Biochemist: The target is a DUF2116 family Zn-ribbon domain-containing protein from Bacteroidota, with this sequence: MLSTTTSNCRHCGEPLRGRSDKKFCDDGCRNAFNNEQNSGRYALVRRVNAVLLRNRRILAALVGAGETTKVSREDLLLHGFQFRYSTHQYVNGRGATYHFCYEYGWLELNPERYLLVRRKETGVHLLEQ

The starting design, our first incumbent, is this 77-residue minibinder: SEEELSDLDRAILAFMLRVIRTLQEIYGGRPVEAAAKGDTLYALIRPDDGRYLARISFEEPISPALERRLKERVREM

Where do they meet?

Structural biologist: Every structure and binding effect here is predicted, and none is measured. The binder's first helix lies against target residues including Tyr42, Leu44, Val45, Leu52 and His88. Its third strand pairs with a target strand through backbone hydrogen bonds to Thr87 and Gln89.

Biochemist: On that third strand, Leu53 makes the backbone bond to target Gln89. Can Leu53Lys out-bind the incumbent?

Structural biologist: No, it's predicted to tie, so the incumbent stays. Lysine keeps the bond, and binder Arg51 adds a backbone bond to target Val91. Main-chain pairing probably accommodates either long side chain.

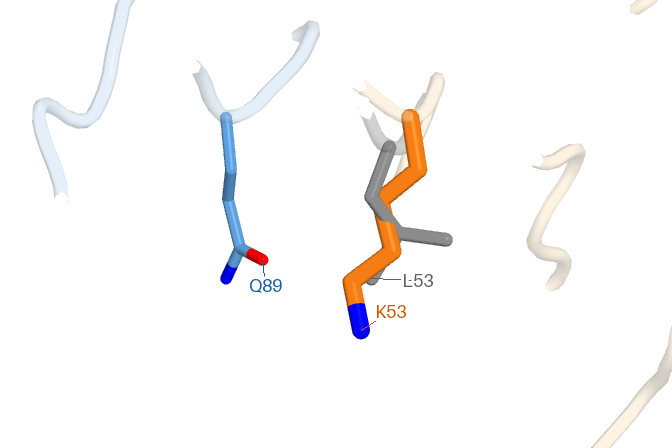
Leu53Lys beside target Gln89, with the old side chain in gray, the new one in orange and the target in blue. Dashes in these pictures mark polar contacts in a single prediction; the text counts only contacts that most of the models share.

Biochemist: Leu23, in the binder's first helix, rests against target His88. Is binding preserved with Leu23Ala?

Structural biologist: No, predicted binding is reduced, and leucine stays. Alanine has no lasting contact and the binder shifts, its Val19 now meeting target Thr87. A methyl group is probably too short to reach the histidine ring.

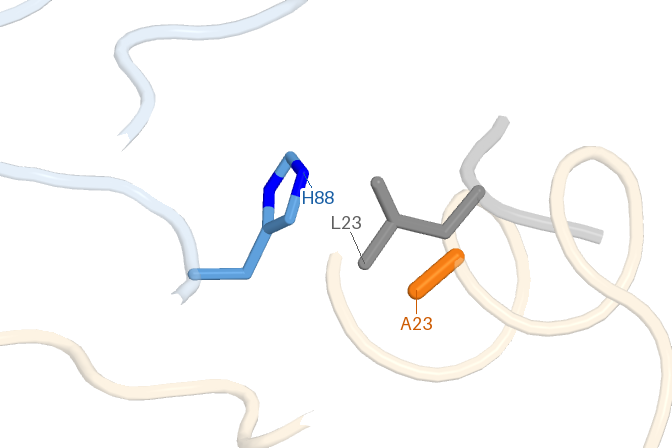
Leu23Ala with target His88.

Biochemist: Binder Glu2, in a loop, and Ile26, in the first helix, have no stable contacts, while loop residue Arg51 grazes target Gln89, Tyr90 and Val91. Should I worry that Glu2Asp + Ile26Tyr + Arg51Ser might wreck binding?

Structural biologist: No, it's expected to enhance binding, and this becomes the incumbent. Asp2 stays clear of the target, Tyr26 brushes target Glu121, and Ser51 skims target Tyr90. Such faint contacts don't explain the gain, and no single edit can take the credit.

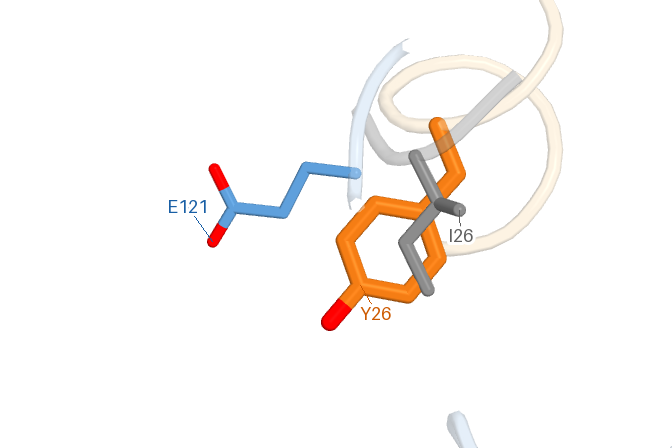
Ile26Tyr with target Glu121.

Biochemist: Ser57, on the binder's third strand, only just reaches target Val48, Arg84 and Tyr85. Does Tyr26Ile + Ser57Leu, which also removes the tyrosine near target Glu121, hurt or help?

Structural biologist: It helps in the prediction, and both edits carry forward. The restored Ile26 has no firm contact, but Leu57 lies against target Arg84 and Tyr85. Binder Tyr27 gains a hydrogen bond to the backbone of target Tyr102, while binder Asp39 loses its salt bridge to target Arg84. Leucine plausibly suits the tyrosine ring and arginine's hydrocarbon stem, though the edits aren't separated.

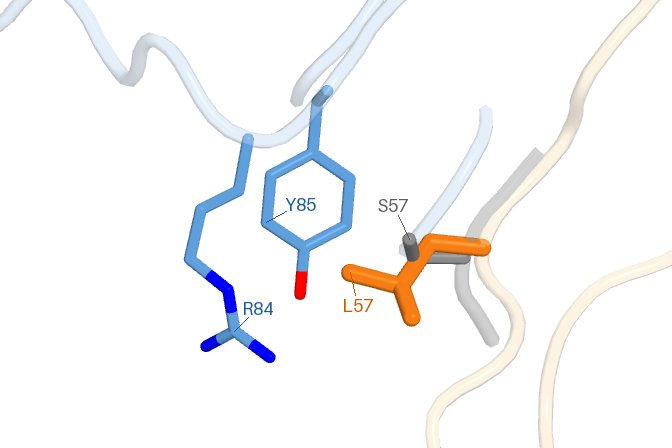
Ser57Leu with target Arg84 and Tyr85.

Biochemist: In the binder's first helix, Phe15 covers target Val45, Asn49 and Leu52, and Tyr27 meets target His88 and Arg119 besides making that hydrogen bond. If we make Phe15Leu + Tyr27Trp, do we lose affinity?

Structural biologist: Yes, computed affinity falls, so neither is kept. Leu15 reaches target Val45, Val48 and Asn49 but misses Leu52. Trp27 contacts target His88, Phe100, Arg119 and Leu127 but lacks the bond to Tyr102. Either leucine's shorter reach or the missing hydroxyl could be responsible.

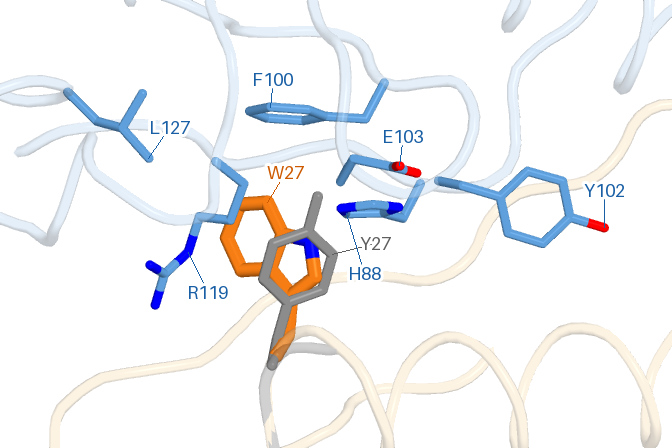
Tyr27Trp with target His88, Phe100, Tyr102, Arg119 and Leu127.

Biochemist: On the binder's third strand, Ala54 lightly touches target Thr87 and His88, and Leu57 sits against target Arg84 and Tyr85. In the following loop, Glu60 leans on target Leu44. Can Ala54Phe + Leu57Pro + Glu60Thr out-bind the incumbent?

Structural biologist: No, it's predicted to fall far short and is dropped. No reliable bound arrangement emerges, so there are no contacts to interpret. Proline lacks a backbone NH and may distort the strand, and phenylalanine may crowd it, but the blame can't be divided.

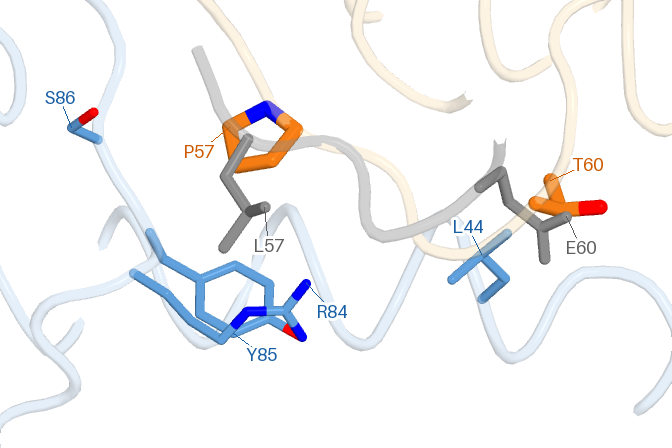
Leu57Pro and Glu60Thr with target Leu44, Arg84, Tyr85 and Ser86.

Biochemist: Binder Tyr27 and Ala54 still have those contacts around target His88, and loop residue Phe58 grazes target Leu44 and Val48. Is binding preserved with Tyr27Trp + Ala54Ser + Phe58Asn?

Structural biologist: No, modelled binding is greatly reduced, and the incumbent stands. The binder can't be placed with confidence. Tryptophan again removes the hydroxyl, and the other edits put polar groups at nonpolar positions, so any of them might contribute.

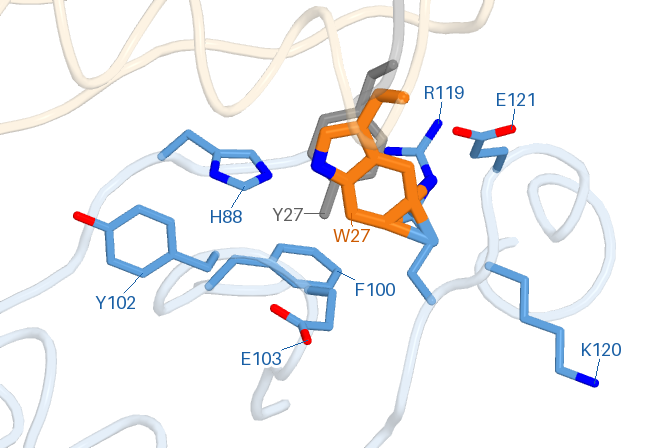
Tyr27Trp with target His88, Phe100, Tyr102, Glu103 and Arg119.

Biochemist: Take binder Ala54 alone, with its light touch on target Thr87 and His88. I'm worried Ala54Gln might wreck binding. Should I be?

Structural biologist: Yes, binding is predicted to worsen, so alanine stays. Glutamine makes the same marginal contacts, which leaves the loss unexplained. A preference for something small and nonpolar would fit this design and those containing phenylalanine or serine here.

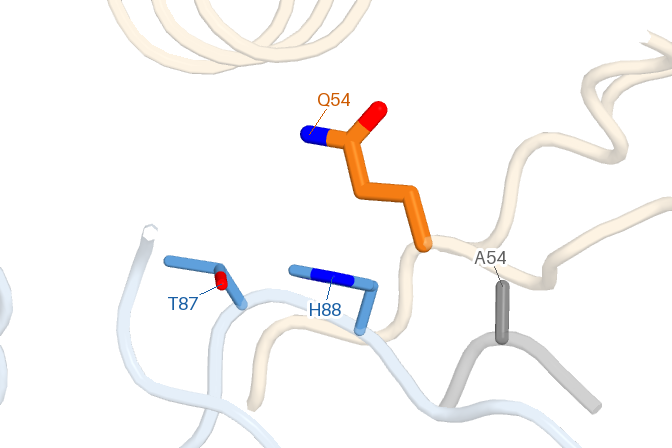
Ala54Gln with target Thr87 and His88.

Biochemist: Glu4, in the binder's opening loop, has no regular partner on the target. Tell me whether Glu4Pro hurts or helps.

Structural biologist: Neither, by the prediction, and it isn't adopted. Proline also stays off the target, and a loop near the chain's end can probably absorb its rigidity.

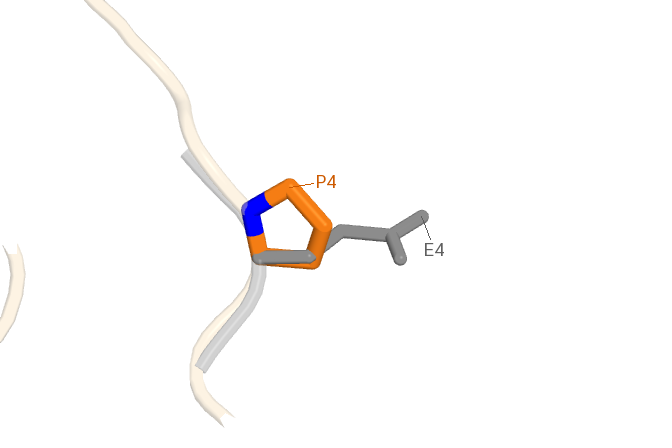
Glu4Pro, with no target residue near enough to draw.

Biochemist: Ile45, on the binder's second strand, also makes no sustained target contact. Does Ile45Met cost us affinity?

Structural biologist: No, we gain predicted affinity, and this is the new incumbent. Methionine doesn't engage the target itself. However, binder Leu8 now meets target Tyr42, and binder Leu23 adds target Thr87 and Tyr102, while binder Asp7 loses its salt bridge to target Arg41. The flexible, unbranched side chain may let the first helix settle differently, which would be an indirect effect.

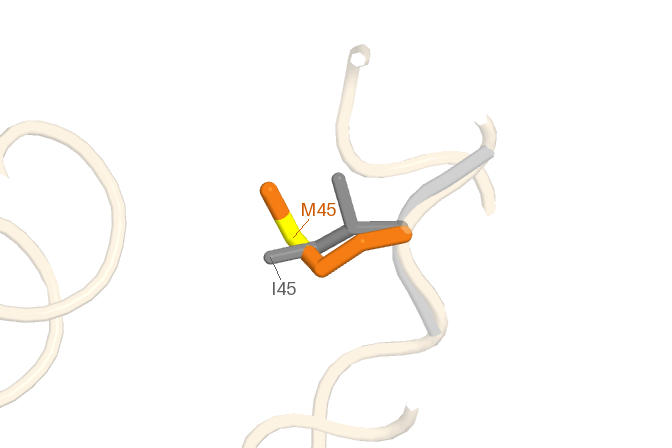
Ile45Met, with no target residue within drawing range.

Biochemist: Binder Leu53 now nestles against target Gln89 as well as bonding to its backbone. Can Leu53Ala out-bind the incumbent?

Structural biologist: No, it falls short in the prediction, so leucine remains. The backbone bond survives, but the packing against Gln89 goes. Binder Leu23 and Ile26 also lose target Tyr102, and binder Leu8 loses target Tyr42. Given the tie with lysine, this position seems to benefit from a longer stretch of aliphatic carbon.

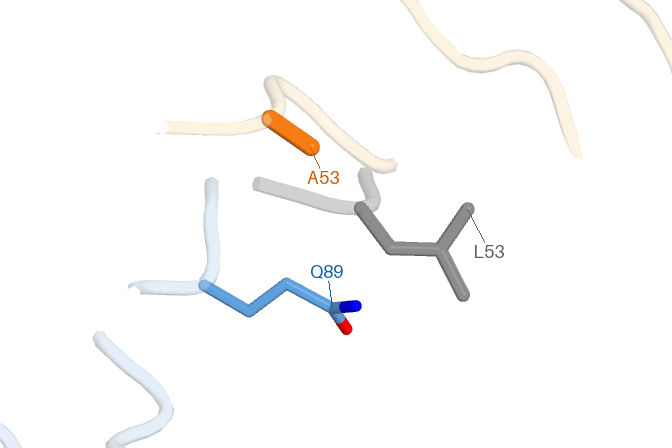
Leu53Ala with target Gln89.

Biochemist: Along the binder's first helix, Leu8 contacts target Tyr42 and Leu44, Ile12 skims target Leu44 and Val45, and Phe15 covers target Val45, Val48, Asn49 and Leu52. Is binding preserved with Leu8Tyr + Ile12Trp + Phe15Thr?

Structural biologist: No, it's predicted to drop sharply, and none is kept. Tyr8 meets target Arg41, Tyr42 and Val45, and Trp12 meets target Leu44, Val45 and Val48, but Thr15 scarcely reaches Val45 and Asn49. Binder Leu23 loses target His88, and binder Leu53 loses its backbone bond to target Gln89. Moving the bulk along the helix may pry the rest of the interface loose, though no edit is isolated.

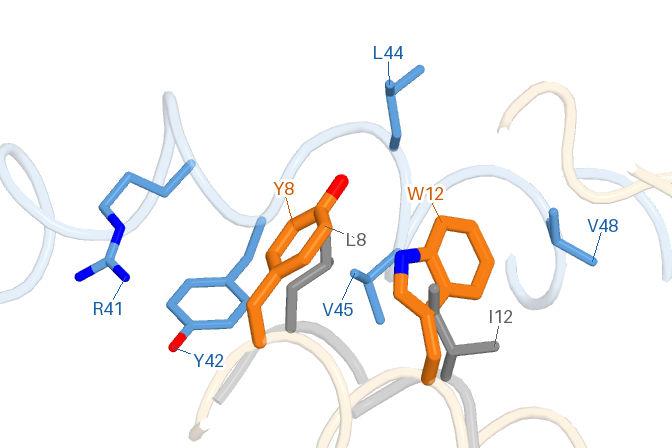
Leu8Tyr and Ile12Trp with target Arg41, Tyr42, Leu44, Val45 and Val48.

Biochemist: Binder Asp7, early in that helix, rests on target Tyr42. Should I worry about Asp7Glu?

Structural biologist: No, it seems to leave predicted binding alone, and the incumbent is unchanged. Glu7 only brushes target Tyr42, and binder Leu8 loses that ring, while binder Glu59 gains a salt bridge to target Arg84. The charge is conserved, and these changes may offset one another.

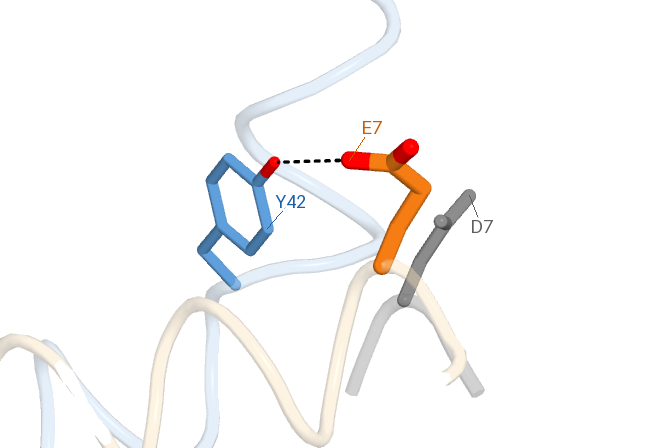
Asp7Glu with target Tyr42.

Biochemist: In the incumbent, binder Ile26 lies against target Tyr102, and its backbone hydrogen-bonds to target Arg119. Does Ile26Glu hurt or help?

Structural biologist: It hurts predicted binding badly, so isoleucine stays. No trustworthy complex emerges. Both isoleucine and tyrosine appear here in improved designs, which suggests that the site accepts bulky, uncharged groups, whereas a carboxylate may be costly to shield from water.

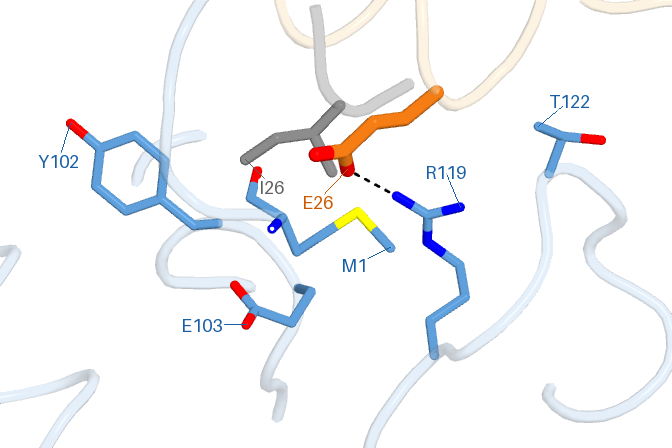
Ile26Glu with target Tyr102, Glu103, Arg119 and Thr122.

Biochemist: Ala11, in the binder's first helix, fits against target Ser39 and Tyr42. Binder Asp49 is in a loop with no settled contact, and Leu53 holds target Gln89. If we make Ala11Trp + Asp49Met + Leu53His, do we lose affinity?

Structural biologist: Yes, computed affinity falls steeply, and the design is set aside. Trp11 contacts target Phe33, Glu36 and Tyr42, hydrogen-bonding to Glu36, and the binder moves. Met49 finds no partner, and His53 keeps only the backbone bond. The large indole may displace the helix, though the lost packing at binder position 53 could matter too.

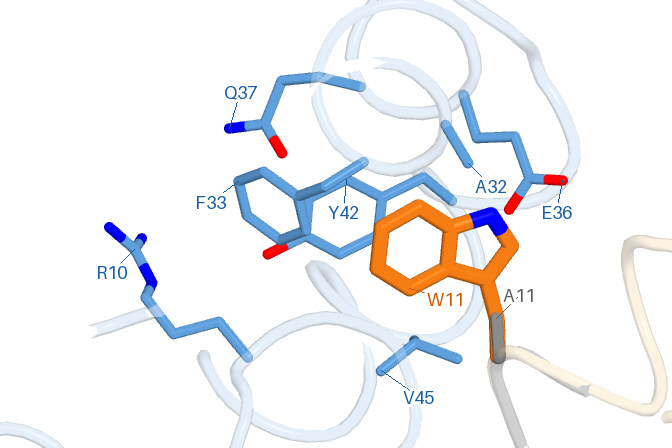
Ala11Trp with target Phe33, Glu36, Gln37 and Tyr42.

Biochemist: Back in the first helix, binder Ile12 has just that glancing contact with target Leu44 and Val45. Can Ile12Ser out-bind the incumbent?

Structural biologist: No, the prediction is a tie, and isoleucine is retained. Serine grazes target Val45, and binder Leu8 slips off target Tyr42. Position 12 probably contributes little to this interface.

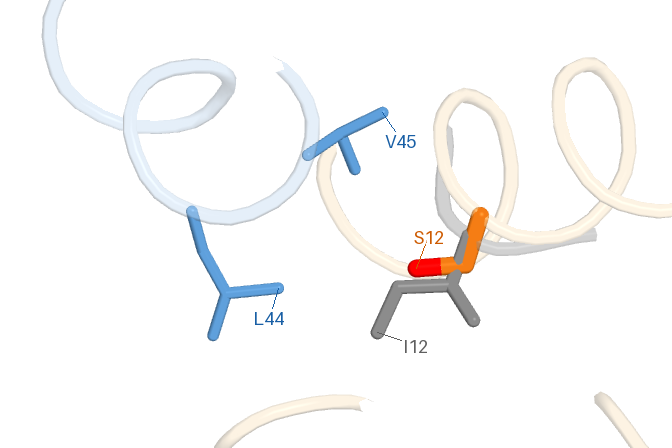
Ile12Ser with target Leu44 and Val45.

Biochemist: Which design comes out best overall?

Structural biologist: The one carrying Glu2Asp + Ile45Met + Arg51Ser + Ser57Leu. Its predicted binding is far better than the starting design's, and its interface is modelled with confidence. Its sequence is: SDEELSDLDRAILAFMLRVIRTLQEIYGGRPVEAAAKGDTLYALMRPDDGSYLARILFEEPISPALERRLKERVREM

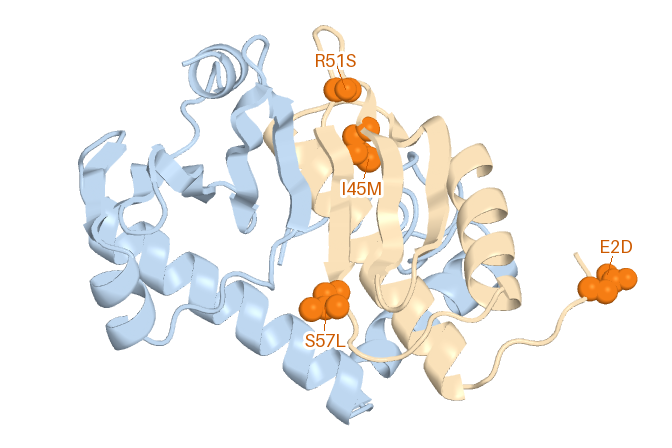
The whole final complex, with the target pale blue, the binder pale orange and the side chains that differ from the start as orange spheres.

Biochemist: So what does this target want from a binder?

Structural biologist: The predictions favor a largely nonpolar helix face beside a paired strand. On the binder's helix, that means small Ala11 against target Ser39 and Tyr42, and aromatic Phe15 across target Val45, Val48 and Leu52. Farther along, they favor hydrophobic Leu23 and Ile26 around target His88 and Tyr102, with Tyr27 bonding to the latter's backbone. The evidence for binder positions 11, 15 and 27 comes only from combined edits.

On the binder's strand, they favor intact pairing with target Thr87 and Gln89, a long side chain at 53, alanine at 54, and probably leucine at 57 against target Arg84 and Tyr85. Methionine is favored at binder position 45 despite having no direct contact, while positions 4, 7 and 12 each tolerate a substitution.

They argue against trimming binder position 23 or 53 to alanine, or placing glutamate at 26 or glutamine at 54. Less certainly, they also disfavor proline in the pairing strand and large rings added early in the helix.